Q: What chemical problem does this site on SixA, a bacterial phosphohistidine phosphatase, pose for a nanobody?

A: It mixes oily side chains with charged ones, mostly basic, across helices, loops and exposed strand backbone. A binder has to cover the nonpolar surface without stranding charges or hydrogen-bonding groups away from water. All structures are predictions, and the binding changes come from a computer model's assessment of those interfaces, not from measurement.

Q: The target sequence is: MRLLIIRHAIAVARETPGIPDTDRPLTEEGEAKFREAARGLARLVDSPDALLTSPWLRAAQTARIAGEAWGKIQPMETEVLAGGSFEEQAAVLDGYPESATVAVVGHEPYVSALLARLLGSKQEDRLTFKKGGAALVEVPGRLADGGQLLWFLPPKVLRKLGG

The starting nanobody is: EVQLQESGGGLVQAGGSLRLSCAASGSLSRFRLYGWYRQAPGKQREVVAVILNDGTTYYVDSVKGRFTISRDNAKNTVYLQMNSLKPEDTAVYYCNVIPKTRPGRSEWGKGTLVTVSS

Here is the predicted structure of the unmutated complex.
Amino acid sequence: MRLLIIRHAIAVARETPGIPDTDRPLTEEGEAKFREAARGLARLVDSPDALLTSPWLRAAQTARIAGEAWGKIQPMETEVLAGGSFEEQAAVLDGYPESATVAVVGHEPYVSALLARLLGSKQEDRLTFKKGGAALVEVPGRLADGGQLLWFLPPKVLRKLGG
Amino acid sequence: EVQLQESGGGLVQAGGSLRLSCAASGSLSRFRLYGWYRQAPGKQREVVAVILNDGTTYYVDSVKGRFTISRDNAKNTVYLQMNSLKPEDTAVYYCNVIPKTRPGRSEWGKGTLVTVSS
């Protein structure tokens, strides 16, 4: 399968009064910037067979914007993208056929940890995603057997493609 | 199918310059995005610089102002001019291109080693 890993877009700050961490929404700027980045993603990757997201609001909102850019794909929420182990993530993702393209929206440090595990690198050497950034990985077998990086792009490059 | 061949790597003193070349076996017009990545020992590949068809560029913060990406469509070649080199720039440098078609296949070169000594 091809796995598109997306870090959620810019959200309100962690210390925003009266807002629990799981309920932090995207900022207006974060939404506007990610609409542009999502158009760029749609130019790089065909409409995925599935769009999965963390249920936390900032990820769910990011997934909704991405789904709109691909012609209204409905995101599916899964807790494994909100801090699940690699094994829990693999249990969900290994259920998709070899020919599938699957997009996932998650959080740091979990999206970087997932990418490092797929590429066979040490966790302390992992690449970090910027908010609204993405990586595409070719995974020919099971997630545990690893994959090959096709690209890893910051949101600024995705926005330039989208514009 | 396009093959990419990087060249221009080598050993250089800190503060020096190198120019990397990425020669494509076919027309660059087939691609929408051209990038240079690097991989330091024991680390993942990271994006260094990107150029789009319209000439728009991107640089990672650590190289901004020191590195310049460019392309020559007549020679089917992408360049990375690296100035004011630092020991932290030591890595294998890889060329990557993303085709215009969707879903895009990316193409990677074999890499060229850059070693910056203090």
């Amino acid at each position: 399968m091809r796995l598109l890993i997306i870090r959620h877009a810019i959200a309100v700050a962690r210390e925003t009064p009266g807002i629990p961490d799981t309920d932090r929404p995207l900022t207006e700027e974060g939404e506007a910037k990610f609409r542009e980045a999502a158009r760029g993603l749609a130019r790089l990757v065909d409409s995925p067979d599935a769009l999965l997201t963390s249920p936390w609001l900032r990820a769910a909102q990011t997934a909704r914007i991405a789904g709109e850019a691909w012609g209204k794909i409905q995101p599916m929420e899964t807790e494994v993208l909100a801090g699940g182990s690699f094994e829990e993530q693999a249990a969900v993702l290994d259920g998709y056929p070899e020919s599938a393209t699957v997009a996932v929206v998650g959080h740091e440090p979990y999206v970087s940890a997932l990418l490092a595990r797929l590429l066979g690198s040490k966790q302390e050497d992992r690449l970090t995603f910027k908010k609204g950034g993405a990586a595409l990985v070719e995974v020919p077998g099971r997630l545990a057997d690893g994959g090959q990086l096709l690209w890893f792009l910051p949101p600024k490059v995705l926005r330039k493609l989208g514009g | 199918e396009v093959q990419l061949q990087e060249s221009g790597g080598g050993l250089v003193q800190a503060g020096g310059s190198l120019r990397l070349s990425c020669a494509a076996s076919g027309s660059l017009s087939r691609f929408r995005l051209y990038g240079w990545y690097r991989q330091a020992p024991g680390k993942q590949r990271e994006v260094v610089a990107v150029i789009l068809n319209d000439g728009t560029t991107y640089y990672v913060d650590s190289v901004k102002g020191r590195f310049t990406i460019s392309r020559d469509n007549a020679k089917n070649t992408v360049y990375l001019q690296m100035n004011s080199l630092k020991p932290e720039d030591t890595a294998v440098y890889y060329c990557n291109v993303i085709p215009k078609t969707r879903p895009g296949r990316s193409e990677w070169g074999k890499g060229t080693l850059v070693t910056v000594s203090s």

Numbering runs sequentially along each chain, not by an antibody scheme. Each step edits the parent, the best binder design so far. What happens with Tyr58Lys/Pro103Phe?

A: Tyr58, in CDR2, rests against target Pro154, Lys156 and Val157, while Pro103, in CDR3, meets target Asp46. The pair is predicted to bind far worse, and the starting design remains the parent. No reliable complex emerges. Lysine may be repelled by target Lys156, or losing proline may loosen CDR3, but the effects cannot be separated.

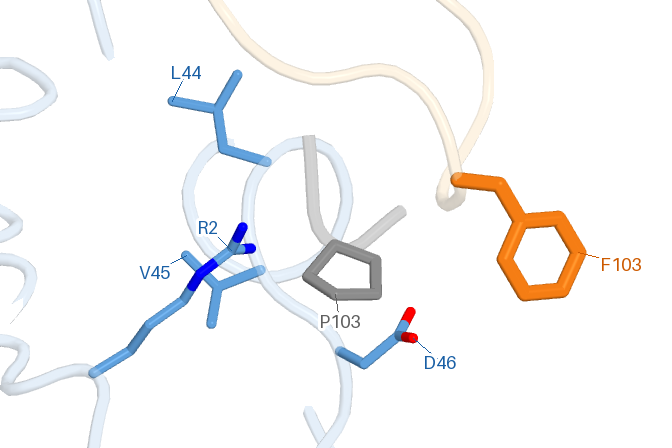
Pro103Phe overlaid on the parent's pose near target Arg2, Leu44, Val45 and Asp46, with the old side chain gray, the new one orange and target residues blue. Dashes in these pictures mark polar contacts in a single prediction; only those that persist from model to model count as bonds in the text.

Q: What about Tyr58Leu alone?

A: This replaces the ring lying across target Pro154, Lys156 and Val157. The calculation strongly disfavors it, so tyrosine stays. The variant cannot be placed with confidence. A broad, flat ring probably covers the proline and neighboring side chains in a way that leucine cannot.

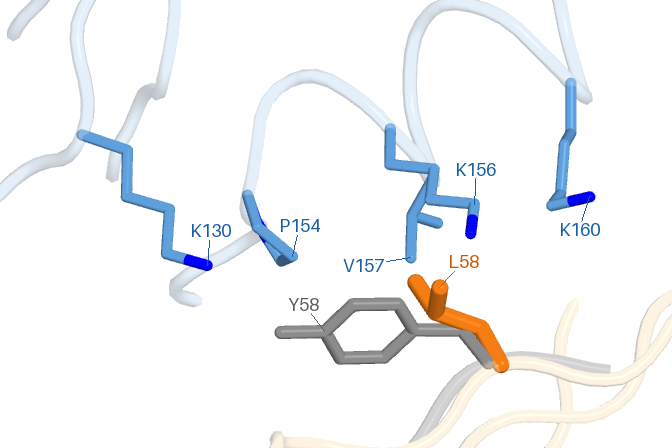
Tyr58Leu overlaid on the parent's pose, with target Pro154, Lys156, Val157 and Lys160.

Q: How does Arg32Leu/Ile98Val fare?

A: Arg32, in CDR1, touches target Arg43 and Leu161, putting two positive charges close together. Ile98, in CDR3, contacts target Leu44 and Trp151. The variant comes out ahead in the prediction and becomes the parent. Leu32 keeps the arginine's neighbors and adds target Leu44, while Val98 retains only Trp151. Elsewhere, binder Lys43 loses its salt bridge to target Asp125. Replacing repulsion with nonpolar contact plausibly helps, though neither edit is isolated.

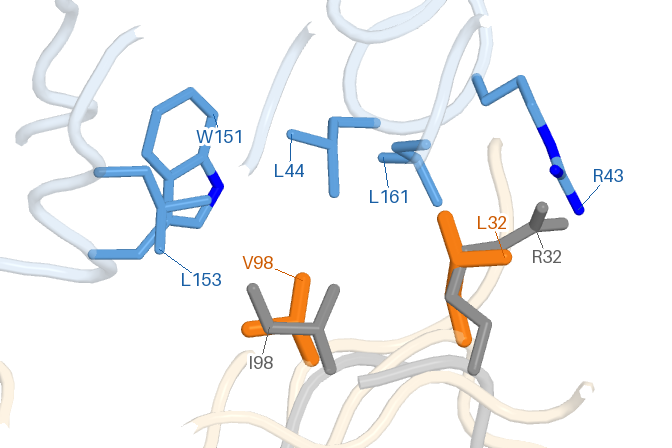
Arg32Leu/Ile98Val with target Arg43, Leu44, Trp151, Leu153 and Leu161.

Q: What does Ser106Arg do?

A: Ser106, in CDR3, sits against Leu150 on a target strand. Predicted binding is much weaker, and the edit is dropped. There is no dependable structure to inspect, but a long, charged side chain may be hard to accommodate so near the strand.

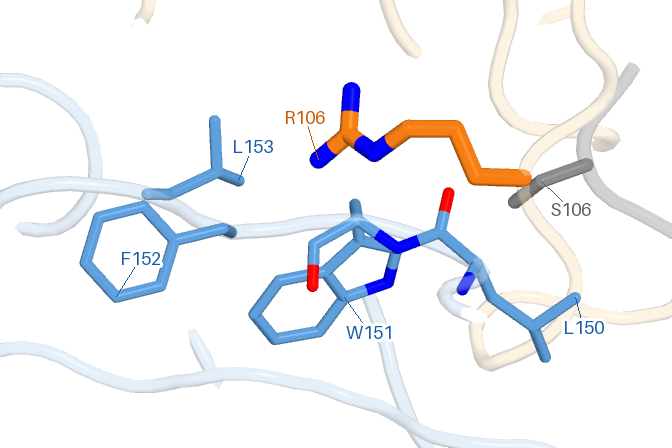
Ser106Arg overlaid on the parent's pose beside target Leu150, Trp151, Phe152 and Leu153.

Q: And Leu32Lys/Ser106Lys?

A: Leu32 nestles among target Arg43, Leu44 and Leu161, and Ser106 adjoins target Leu150. This variant is a far poorer predicted binder, so neither edit is kept. Its binding arrangement is uncertain. Lys32 would restore a positive charge near target Arg43, and Lys106 could share arginine's difficulty at that position. Either or both may be responsible.

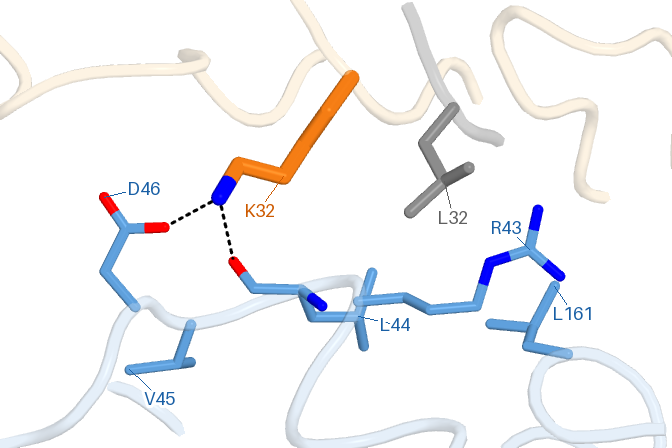
Leu32Lys with target Arg43, Leu44, Val45, Asp46 and Leu161.

Q: How does Tyr58Leu do in the current parent?

A: Here Tyr58 spans target Pro154, Lys156, Val157 and Lys160. The edit again comes out far behind in the prediction and is discarded. This time the contacts can be read: leucine holds on to Val157 and Lys160 but loses Pro154 and Lys156. That suggests the position needs the ring's reach as well as its nonpolar character.

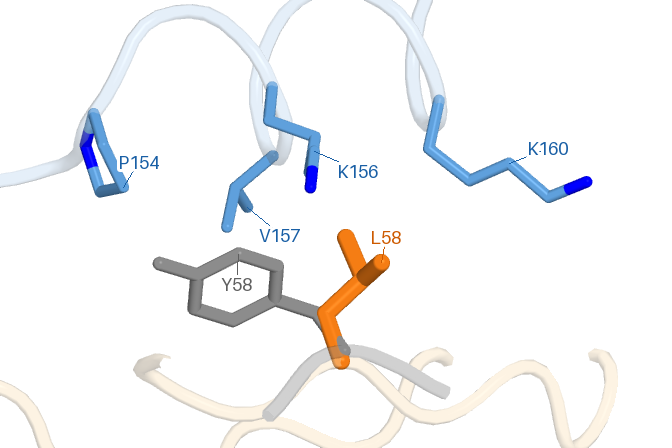
Tyr58Leu with target Pro154, Lys156, Val157 and Lys160.

Q: What about its neighbor, with Thr57Tyr?

A: Thr57, in CDR2, only grazes target Lys160. The variant is predicted to bind worse, and threonine stays. Tyrosine makes the same marginal contact, so the interface offers no clear explanation.

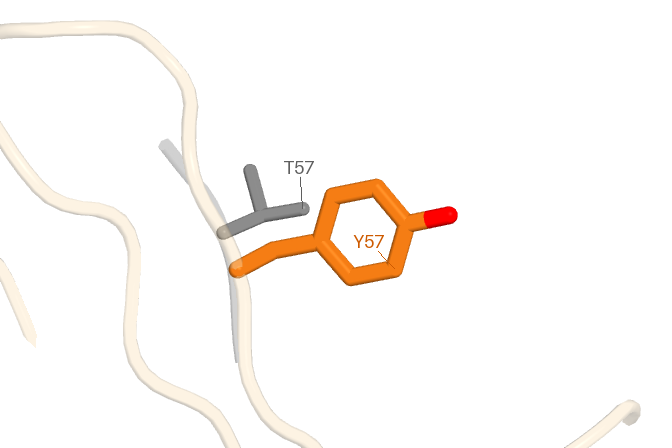
Thr57Tyr, with no target residue near enough to be drawn.

Q: What follows from Leu52His?

A: Leu52, also in CDR2, lies against target Lys160 and Leu161. The edit is disfavored by the calculation and left out. Histidine keeps Leu161, gives up Lys160 and hydrogen-bonds to target Arg43, while the nanobody shifts position. Binder Leu33 gains contact with target Leu44 and Leu161, but binder Leu32 leaves target Arg43 and binder Tyr58 leaves target Pro154. The new hydrogen bond apparently does not repay the disturbed fit.

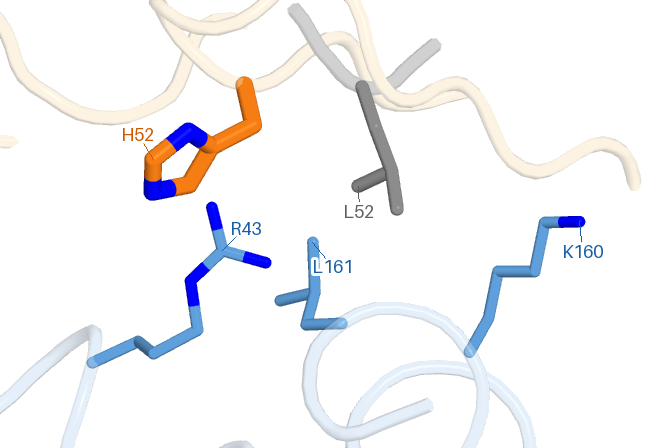
Leu52His with target Arg43, Lys160 and Leu161.

Q: And Leu52Ile?

A: The starting point is the same leucine against target Lys160 and Leu161. Predicted binding is stronger, and Ile52 joins the parent. It touches the same residues, so the contacts alone do not explain the gain. Branching nearer the backbone may improve the fit or steady CDR2 while keeping a nonpolar surface against the target's leucine and the lysine's carbon chain.

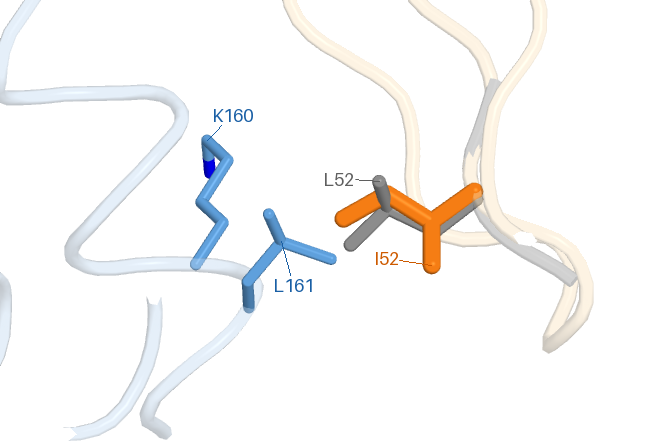
Leu52Ile with target Lys160 and Leu161.

Q: What does Thr56Asp change?

A: Thr56, in CDR2, is a neutral side chain touching target Lys160. The variant is a better predicted binder and becomes the parent. Aspartate preserves the contact and adds a salt bridge to that lysine, the likeliest source of the gain. Other contacts change too. Binder Pro103 meets target Asp46 and makes a backbone hydrogen bond to target Arg2, and binder Gly104 bonds backbone to backbone with target Leu44. Binder Val47 loses touch with target Pro154.

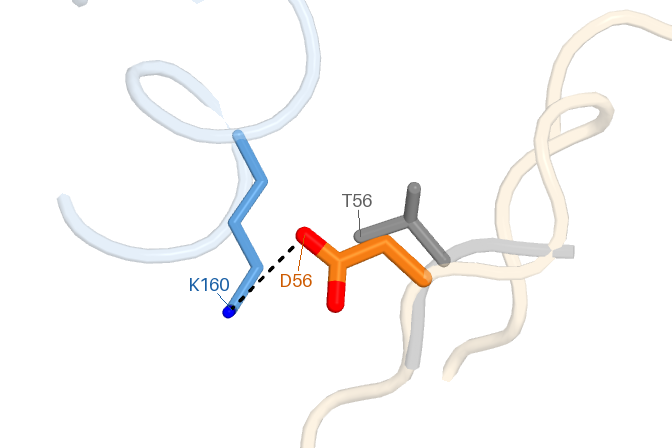
Thr56Asp with target Lys160.

Q: How about Gly104Tyr?

A: Gly104, in CDR3, contributes that backbone hydrogen bond with target Leu44. The prediction is essentially unchanged, so the parent keeps glycine. Tyrosine leans on target Leu44 and Asp46, but the backbone bond disappears. Binder Pro103 also loses target Asp46, and binder Gln44 loses its bond to the backbone of target Leu127. The gains and losses seem to cancel.

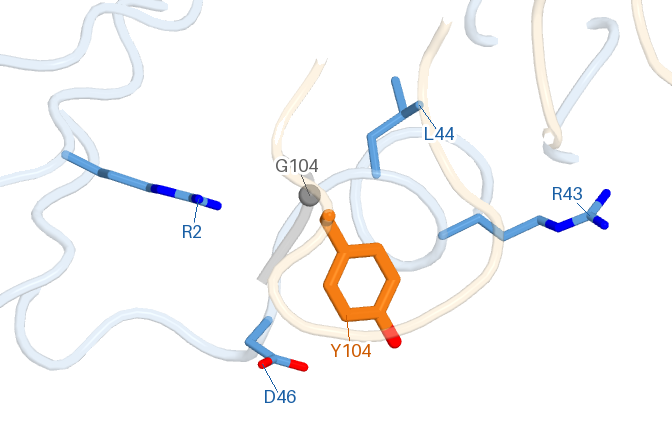
Gly104Tyr with target Arg2, Arg43, Leu44 and Asp46.

Q: What happens with Thr57Asn?

A: Thr57 still just brushes target Lys160. The variant comes out behind in the prediction and is set aside. Asparagine is equally peripheral, though contacts rearrange elsewhere: binder Leu33 trades target Leu161 for Leu44, and binder Pro103 loses target Arg2 and Asp46. Since tyrosine and asparagine both lack threonine's branch near the backbone, threonine may help by shaping CDR2. That remains an inference.

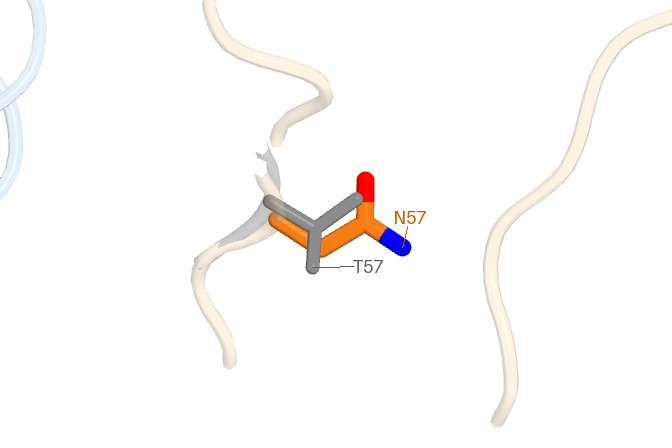
Thr57Asn, with no target residue within drawing range.

Q: And Leu33Arg?

A: Leu33, in CDR1, contacts target Leu161. Arginine is strongly disfavored by the calculation, and leucine is retained. No convincing complex is predicted. The edit would push a charge toward a patch formed by target Leu44, Trp151, Leu153, Val157 and Leu161, which probably offers little to compensate for lost water.

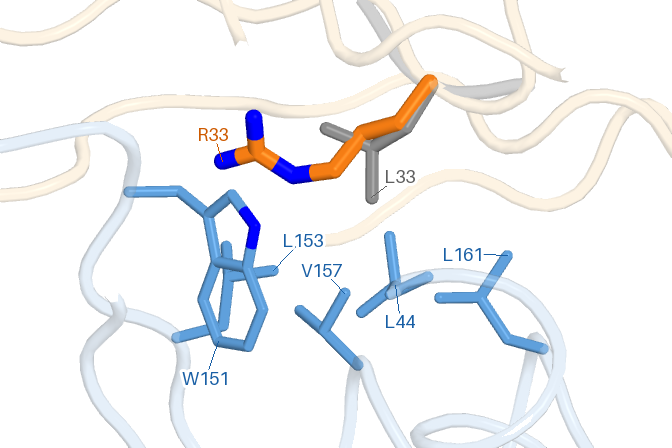
Leu33Arg overlaid on the parent's pose, with target Leu44, Trp151, Leu153, Val157 and Leu161.

Q: What does Ser106Ala do?

A: In this parent, Ser106 touches target Leu150 and hydrogen-bonds to its backbone. Predicted binding stays about level, and serine remains. Alanine keeps the contact without the hydrogen bond. Taken with the arginine result, this suggests that being small and uncharged matters more here than having a hydroxyl.

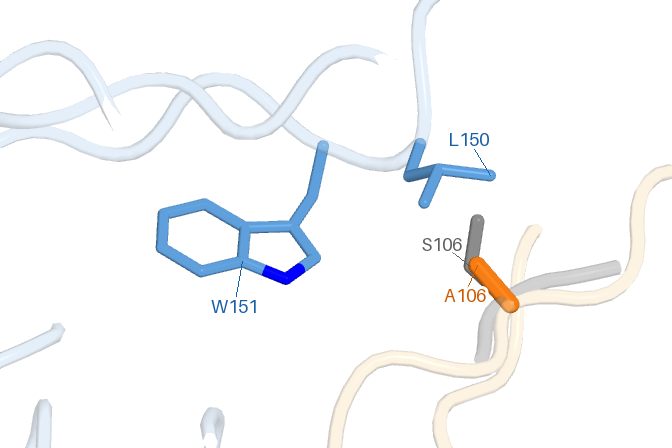
Ser106Ala with target Leu150 and Trp151.

Q: How does Ile52Gln/Tyr58His fare?

A: Ile52 contacts target Lys160 and Leu161, and Tyr58 covers target Pro154, Lys156 and Val157. The pair is predicted to bind much worse, leaving the parent unchanged. Gln52 keeps only Leu161, His58 no longer reaches Pro154, and binder Asp56 loses its salt bridge to target Lys160. Making both positions more polar probably loosens CDR2's hold on this helix, although each edit's share is unknown.

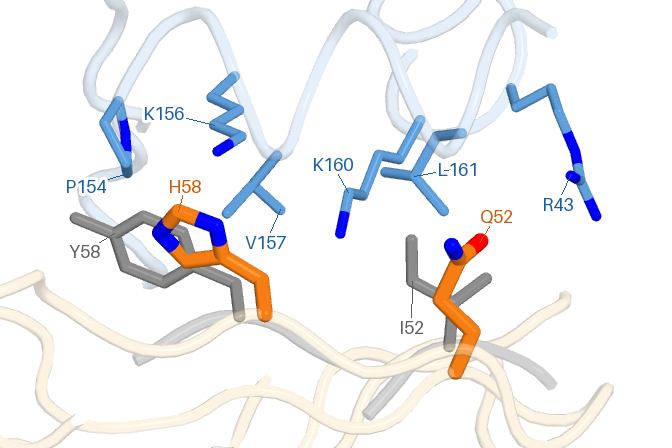
Ile52Gln/Tyr58His with target Arg43, Pro154, Lys156, Val157, Lys160 and Leu161.

Q: Which design is best overall?

A: The one carrying Arg32Leu/Leu52Ile/Thr56Asp/Ile98Val. It is predicted to bind far better than the start, with a confidently modelled interface.

Its sequence is: EVQLQESGGGLVQAGGSLRLSCAASGSLSRFLLYGWYRQAPGKQREVVAVIINDGDTYYVDSVKGRFTISRDNAKNTVYLQMNSLKPEDTAVYYCNVVPKTRPGRSEWGKGTLVTVSS

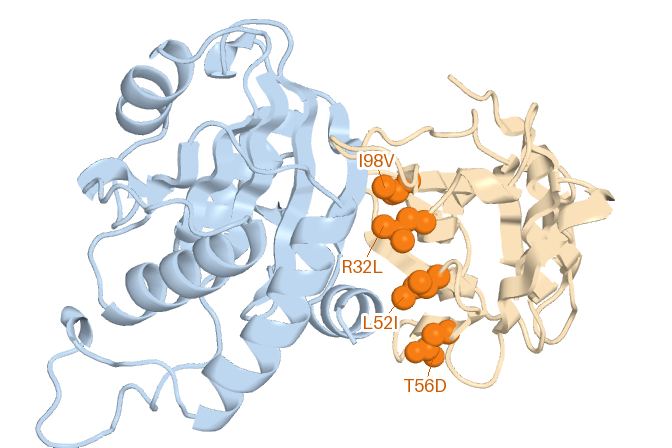
The whole final complex, with the target pale blue, the binder pale orange and side chains that differ from the start as orange spheres.

Q: What does this target want from a binder?

A: The predictions favor nonpolar cover for the target's helical patch, with a matching charge beside it. Binder Leu32 and Leu33 meet target Leu161, while Val50 and Ile52 cover target Val157, Lys160 and Leu161. At binder position 58 they favor tyrosine, which reaches target Pro154 and Lys156, and at 56 an aspartate paired with target Lys160. Threonine is preferred at 57 despite its minimal contact.

Along the target's strand, binder Tyr37, Asn96, Ser106 and Trp108 hydrogen-bond to the backbone of Phe152, Leu150 and Leu149. Binder Lys43 and Gln44 engage target Asp125 and Leu127. Of these positions only 106 is varied, and serine or alanine serves about equally. Binder 104 tolerates glycine or tyrosine.

The predictions argue against arginine at binder 33 or 106, leucine at 58 and histidine at 52. Less certainly, because the evidence comes from paired edits, they also discourage a positive charge at binder 32, next to target Arg43.